# Designing an antibody Fv against a Bradyrhizobium EamA-like transporter family protein

Target, an EamA-like transporter family protein from Bradyrhizobium: MDVLQISIAALPFLLSLVSRSSKAIAPCLLASIFTVLLGEEPHRAVVAWCVGVLIAAVALRERLRTI

Starting Fv, with heavy and light chains each numbered sequentially: VH: QVQLVQSGAEMKKPGSSVKVSCKASGGSSIIYRWDWVRQAPGQGLEWMGGIRHIDGATKYAEKFQGRLTITADRATNTAYMELSSLRFEDTAIYYCARVEFDFEYFTYVFYWGQGTLVTVSS VL: DIVMTQSPLSLPVTPGEPASISCRSNQSLGFPSLYEFLNWYLQRPGQSPQVLIYFADERYPGVPDRFSGSGSGTDFTLKISRVEAEDVGVYYCMQEDEFPFTFGPGTKVDIK

Co-folded model of the target and the binder:
Amino acid sequence: MDVLQISIAALPFLLSLVSRSSKAIAPCLLASIFTVLLGEEPHRAVVAWCVGVLIAAVALRERLRTI
Amino acid sequence: QVQLVQSGAEMKKPGSSVKVSCKASGGSSIIYRWDWVRQAPGQGLEWMGGIRHIDGATKYAEKFQGRLTITADRATNTAYMELSSLRFEDTAIYYCARVEFDFEYFTYVFYWGQGTLVTVSS
Amino acid sequence: DIVMTQSPLSLPVTPGEPASISCRSNQSLGFPSLYEFLNWYLQRPGQSPQVLIYFADERYPGVPDRFSGSGSGTDFTLKISRVEAEDVGVYYCMQEDEFPFTFGPGTKVDIK
Repeated sequence: MDVLQISIAALPFLLSLVSRSSKAIAPCLLASIFTVLLGEEPHRAVVAWCVGVLIAAVALRERLRTI
Repeated sequence: QVQLVQSGAEMKKPGSSVKVSCKASGGSSIIYRWDWVRQAPGQGLEWMGGIRHIDGATKYAEKFQGRLTITADRATNTAYMELSSLRFEDTAIYYCARVEFDFEYFTYVFYWGQGTLVTVSS
Repeated sequence: DIVMTQSPLSLPVTPGEPASISCRSNQSLGFPSLYEFLNWYLQRPGQSPQVLIYFADERYPGVPDRFSGSGSGTDFTLKISRVEAEDVGVYYCMQEDEFPFTFGPGTKVDIK
């Protein structure tokens, strides 16, 4: 695995850290871990990654909701 | 650091209007909200309304709808509230508050003005 | 409108001892949010309010670590691990989940 592949797989987790949502960190970390572990099943890996990105995106948007 | 400085105390008669200003010194964010909060003597805090900087959208608590107007002047970095049809129960300290979003730390920054006493008496 | 309540309304404390203030809403503040839009403010005598905690558990920079917030849904708690003389004042919770924003009635903390 190269640095680019690791960085892409880690994106849900990294976005959750930026969001500062303690509730988003664990699911986004798991999504990043499953993206790596399911690499031999690319359709499942993509689903895990997309779910993680969606959770992180919702957290980022929700933090700004009232401002 | 940002400071919010409000206009001075006001003595008003029932049925009149009051306009309170709140000027921010500094501030680097383009994403922030002004809020107005009042506190009657010996009472708790009451949110009145607010204005979002980016689009000027306003929200008012229902009890103030129709007699409270919140505006902001971007050029002077100043927010205003105007409360009309004043009653004795409107005697209170009126605070402005500002909540900014800091993109560097992805977090809120809070500021409060010193408060403006408005006394409604005949 | 979301109704916020606080318990106790008056809290006499001895310096050095822990203190705990409860805040409750009449509807969930966290559903379906990844954040609890609940703030804690302290108003010292003769002063403007200042924020202590936002998003239920995030301590504002410069606030001593003896202050901590917790809770979710309808039940929230502010804890002071060791009360100091400077902690005297009225503590308010406030929801920012939906307009109009609403405060709790306040908890007056005073030294015995």

Binding has not been measured, and every structure and outcome here is a computed prediction.

## Trial 1

Heavy Y32, in CDR-H1, grazes target I67. What does Y32→R do?

Result: The variant scores below the starting design, which remains the working design. It cannot be placed reliably on the target, so contacts offer no explanation.

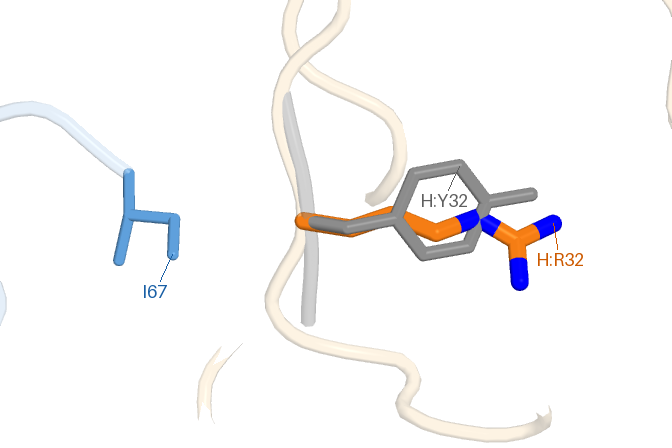
Heavy Y32→R near target I67, overlaid on the earlier pose, with the old side chain gray, the new one orange and the target blue. In every panel, a dashed line is a polar contact in that particular model; the text goes by what most predictions agree on, which may be fewer bonds.

## Trial 2

Light F55, in CDR-L2, rests against target R63. How does F55→W fare?

Result: It is predicted to bind more weakly. No dependable pose emerges, though the larger ring may fit poorly beside R63.

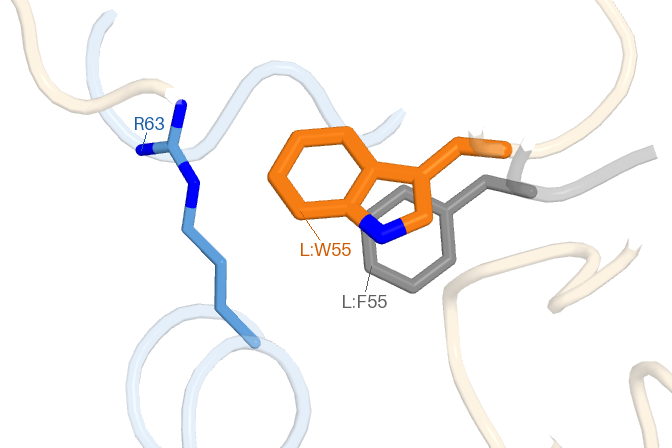
Light F55→W beside target R63.

## Trial 3

Light F37, in CDR-L1, lies against target E62 and R65. What follows from F37→P?

Result: This scores below the working design, and its placement is uncertain. Proline removes the aromatic surface and may also distort the loop.

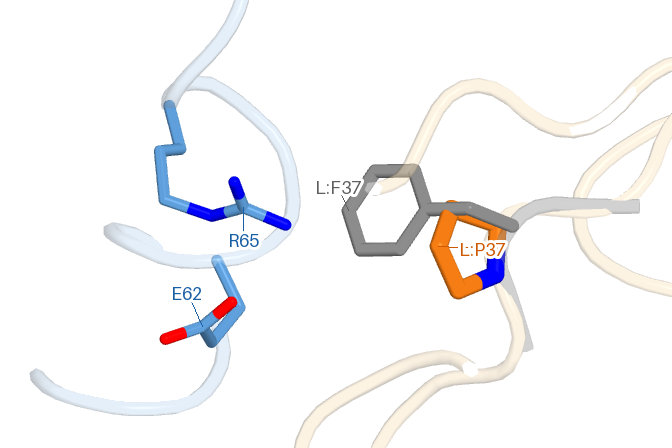
Light F37→P with target E62 and R65.

## Trial 4

Heavy V99, in CDR-H3, just reaches target I67. What is the effect of V99→F?

Result: Predicted binding is far weaker. The binding mode is unresolved, but the base of this loop may lack room for a ring.

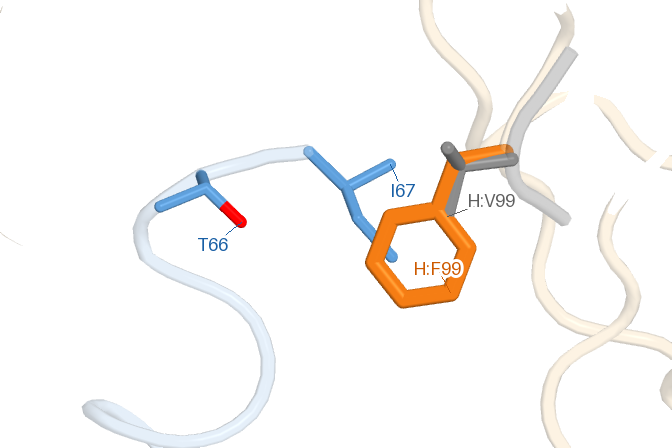
Heavy V99→F near target T66 and I67.

## Trial 5

Heavy Y108, in CDR-H3, hydrogen-bonds to the backbone of target R63 and leans on target I67. How does Y108→R compare?

Result: It is predicted to bind more tightly and becomes the working design. Arginine keeps those contacts and adds a hydrogen bond to the backbone of target R65, probably because its long, donor-rich side chain can span nearby carbonyls. Elsewhere, heavy I31, heavy F101 and light F99 gain packing against target L64, R63 and T66, respectively, while light E58 loses its salt bridge to target R20.

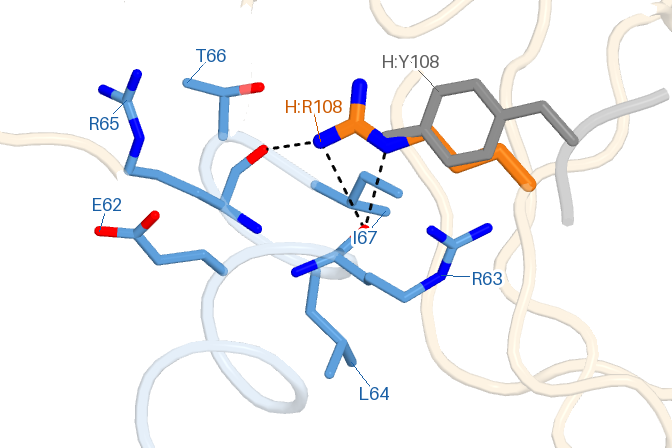
Heavy Y108→R along target E62 through I67.

## Trial 6

Heavy R33 hydrogen-bonds to target T66, and heavy F106 covers target V18 and L60. What happens with heavy R33→M/F106→H/R108→P?

Result: The combination scores far below the working design and yields no trustworthy pose. It removes hydrogen-bonding arginines and makes a hydrophobic contact more polar, any of which could contribute.

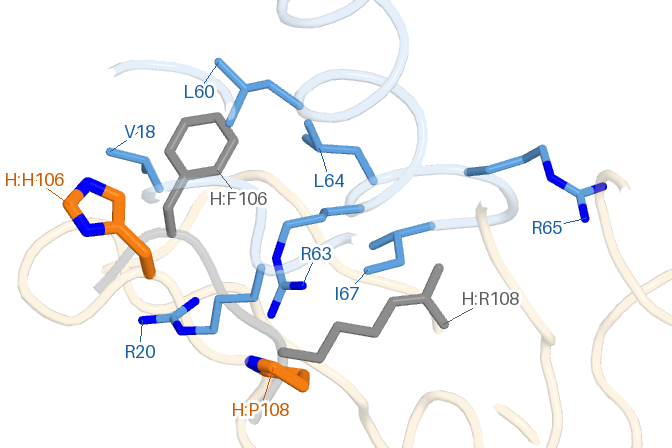
Heavy F106→H/R108→P overlaid on the earlier pose, near target V18, L60, R63 and R65.

## Trial 7

In CDR-H3, heavy F103 brushes target L64 and the backbone of heavy Y105 bonds to target R20. How does heavy F103→K/Y105→W/R108→K with light F55→T fare?

Result: Far weaker binding is predicted, with no settled pose. Lysine keeps the charge at heavy 108 but lacks arginine's broad hydrogen-bonding group; its effect cannot be separated from the other mutations.

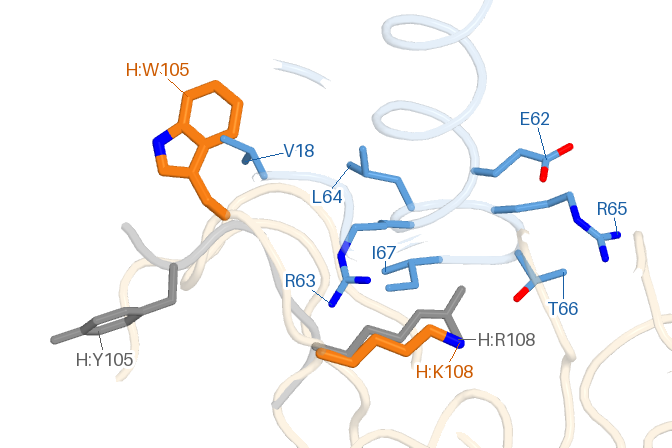
Heavy Y105→W/R108→K overlaid on the earlier pose, near target V18 and E62 through I67.

## Trial 8

What does light F55→L do beside target R63?

Result: It scores about level with the working design and is not kept. Leucine only skims the arginine that phenylalanine packs against, suggesting that this ring contact is dispensable.

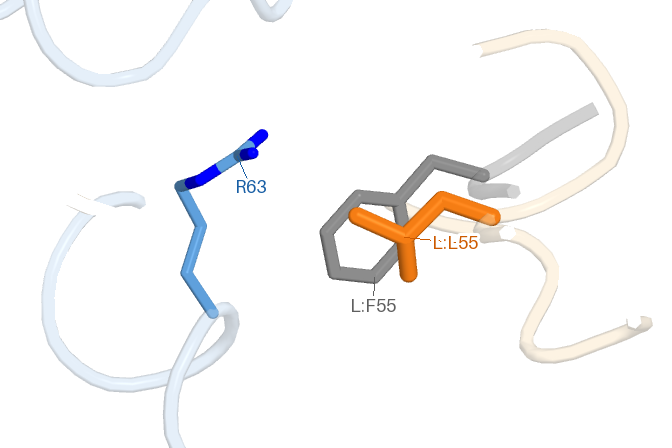
Light F55→L beside target R63.

## Trial 9

Heavy F101 contacts target R63 and L64, and light E58 forms a salt bridge with that arginine. What comes of heavy F101→T/F103→M with light F55→W/E58→Y?

Result: The variant scores far below the working design and has no reliable placement. Lost packing and charge pairing are plausible causes, and light F55→W is already unfavorable alone in trial 2.

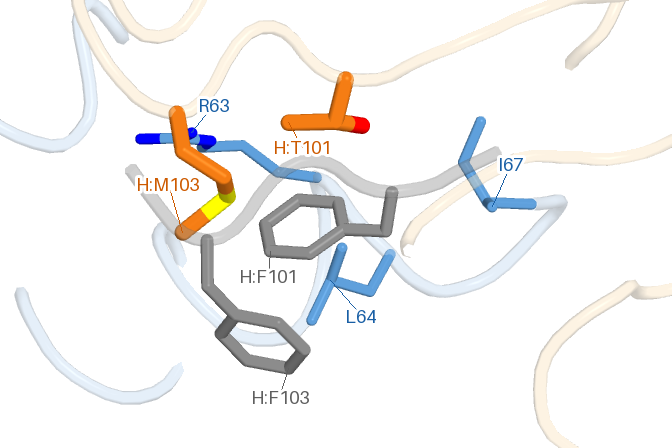
Heavy F101→T/F103→M near target R63, L64 and I67.

## Trial 10

Light E36, F55 and F99 meet target K23, R63 and T66, respectively. What is the effect of light E36→D/F55→H/F99→Y?

Result: Predicted binding tightens, and all three mutations carry forward. Aspartate preserves the salt bridge, and the more polar rings keep their packing partners. Heavy R108 loses its bond to the target R63 backbone, so the contacts do not readily explain the gain.

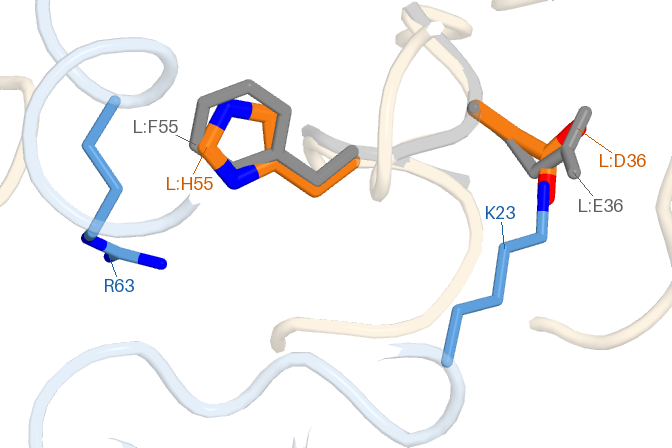
Light E36→D/F55→H with target K23 and R63.

## Trial 11

Heavy Y32 and V99 border target I67, while heavy I54 and light P32 make no lasting contact. How does heavy Y32→F/I54→R/V99→I with light P32→G compare?

Result: It scores above the working design and replaces it. Heavy I99 still packs against target I67, which heavy F32 and R54 only graze. Light L34 gains contact with target A24, perhaps because glycine loosens CDR-L1, and heavy R108 regains its bond to target R63. No single mutation can be credited.

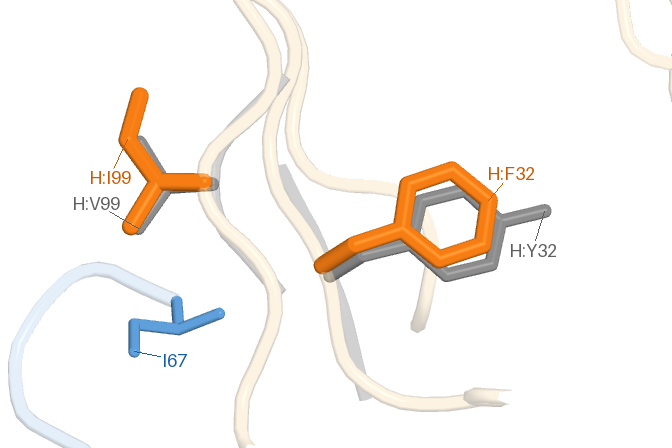
Heavy Y32→F/V99→I around target I67.

## Trial 12

Light Y54, a framework residue, makes glancing contact with target R63. What does Y54→W do?

Result: This variant is predicted to bind more tightly and becomes the working design. Tryptophan packs against R63, plausibly because its broad ring suits arginine's flat, charged group. Heavy R33 trades a bond to the target T66 backbone for packing against T66 and I67, and heavy F106 recovers contact with target V18.

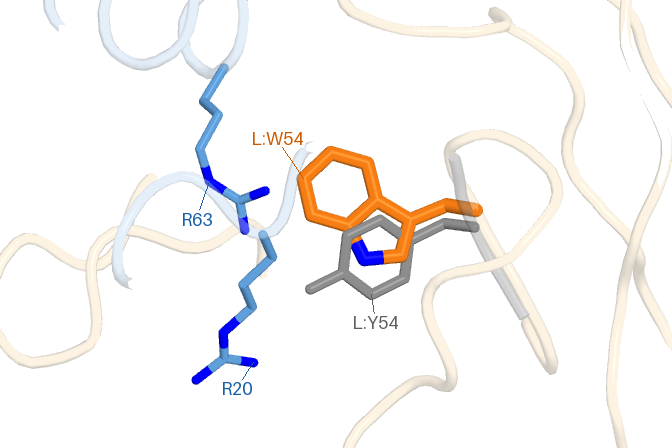
Light Y54→W with target R20 and R63.

## Trial 13

Light L34 sits against a patch including target A24, I55, V58 and A59. What follows from light L34→Y/F37→D/Y99→T?

Result: The set scores below the working design. Light Y34 adds packing against target E62, light D37 replaces packing against target R65 with a salt bridge, and light T99 loses a faint contact with target T66. An exposed charge pair may not repay the loss of a ring, but the cause is not isolated.

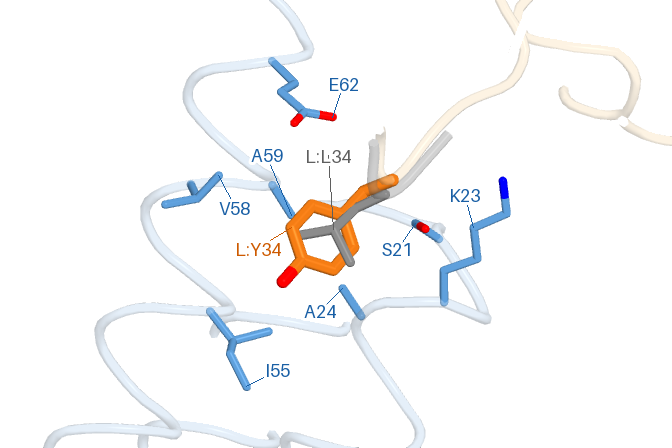
Light L34→Y among target A24, I55, V58, A59 and E62.

## Trial 14

Heavy R54 now bonds to the backbone of target I67. How does heavy R54→I/R108→L with light L34→F/F37→Y fare?

Result: It is predicted to bind more weakly. Light F34 retains leucine's contacts and light Y37 adds hydrogen bonds to target E62 and R65, but the heavy arginines' bonds to the target backbone disappear. Given trial 5, losing heavy R108 is a likely contributor.

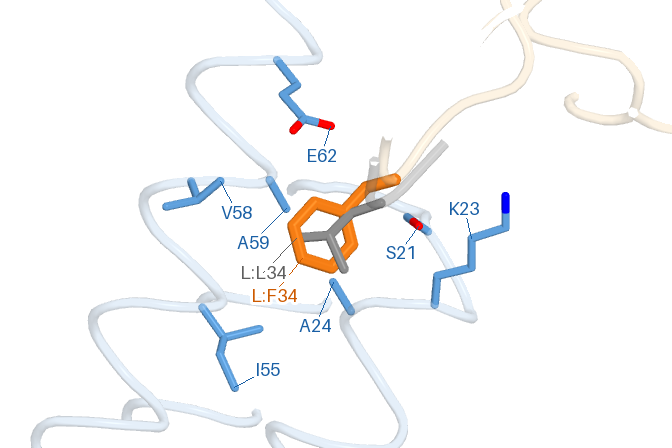
Light L34→F among target A24, I55, V58, A59 and E62.

## Trial 15

What happens with heavy F106→Y and light D36→M/F37→Y/W54→P, all at contact positions?

Result: This scores far below the working design. The tyrosines add hydrogen bonds, but light M36 cannot form the salt bridge to target K23, and light P54 loses touch with target R63. Heavy R108 also releases the target backbone. Together these losses probably outweigh the additions.

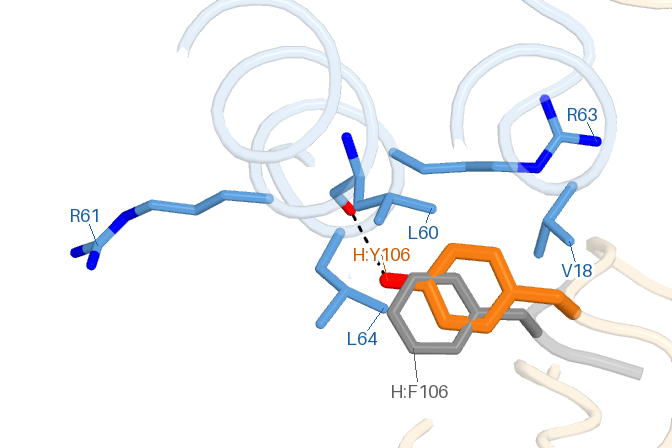
Heavy F106→Y near target V18, L60 and R63.

## Trial 16

Light Y35 bonds to the backbone of target S19 and A59. What comes of heavy R52→I/F101→V with light L34→Y/Y35→E?

Result: Much weaker binding is predicted. Light E35 loses those bonds and most of tyrosine's packing, and its charge may be unwelcome near target E62. Heavy V101 no longer reaches target R63, and heavy I52 only brushes target I67, where arginine packs. Light Y34 keeps leucine's partners. Several of these losses may contribute.

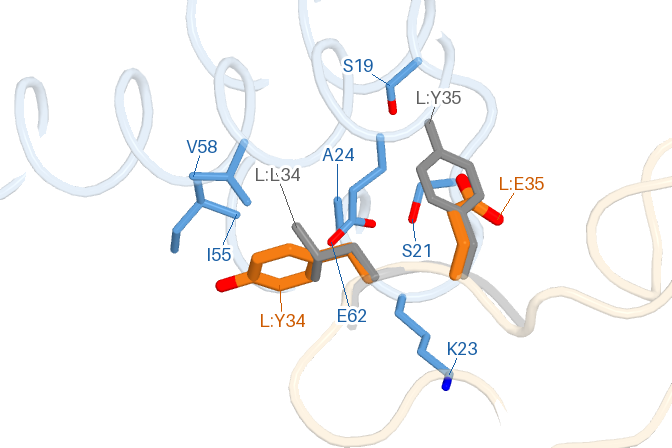
Light L34→Y/Y35→E near target S19, S21, V58 and E62.

## Trial 17

What does heavy R54→S, in CDR-H2, do alone?

Result: Predicted binding is essentially unchanged, and the working design stays. Serine loses the hydrogen bond to the target I67 backbone, which suggests that this bond adds little.

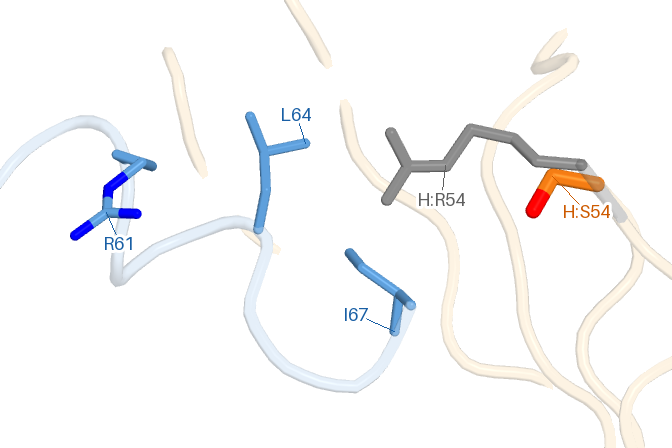
Heavy R54→S with target R61, L64 and I67.

## What the predictions favor

The best design comes from trial 12 and scores far above the start. It carries heavy Y32→F/I54→R/V99→I/Y108→R and light P32→G/E36→D/Y54→W/F55→H/F99→Y.

Final sequence: VH: QVQLVQSGAEMKKPGSSVKVSCKASGGSSIIFRWDWVRQAPGQGLEWMGGIRHRDGATKYAEKFQGRLTITADRATNTAYMELSSLRFEDTAIYYCARIEFDFEYFTRVFYWGQGTLVTVSS VL: DIVMTQSPLSLPVTPGEPASISCRSNQSLGFGSLYDFLNWYLQRPGQSPQVLIWHADERYPGVPDRFSGSGSGTDFTLKISRVEAEDVGVYYCMQEDEYPFTFGPGTKVDIK

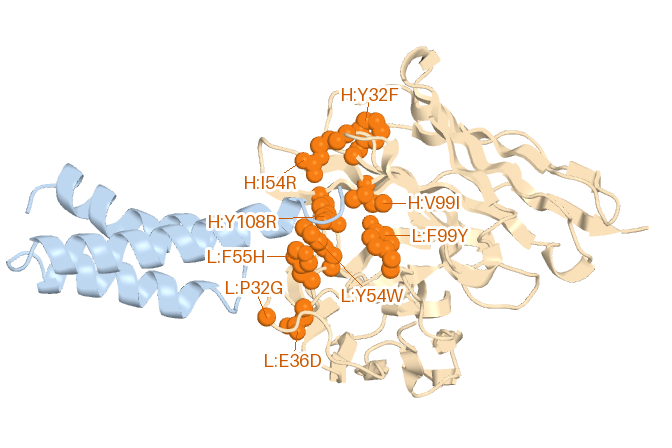
The final complex, with the target pale blue, the binder pale orange and the mutated side chains as orange spheres.

The predictions favor a binder that grips target R63 through I67. The clearest gains, each made alone, are arginine at heavy 108 to bond with the target backbone and tryptophan at light 54 to pack against target R63. Aromatic heavy F101 and F106 and acidic light E58 also surround that arginine, while heavy R33 bonds to target T66 and light F37 covers target R65.

Along the target helices, the favored design has hydrophobic light L34, hydrogen-bonding light Y35 and an acid at light 36 for target K23, though the evidence here comes from combined mutations. Heavy 54 tolerates serine, and light 55 tolerates leucine.

The predictions disfavor phenylalanine at heavy 99, arginine at heavy 32, tryptophan at light 55 and proline at light 37. They also disfavor combinations that add hydrogen bonds while giving up the hold on target R63 and the neighboring backbone.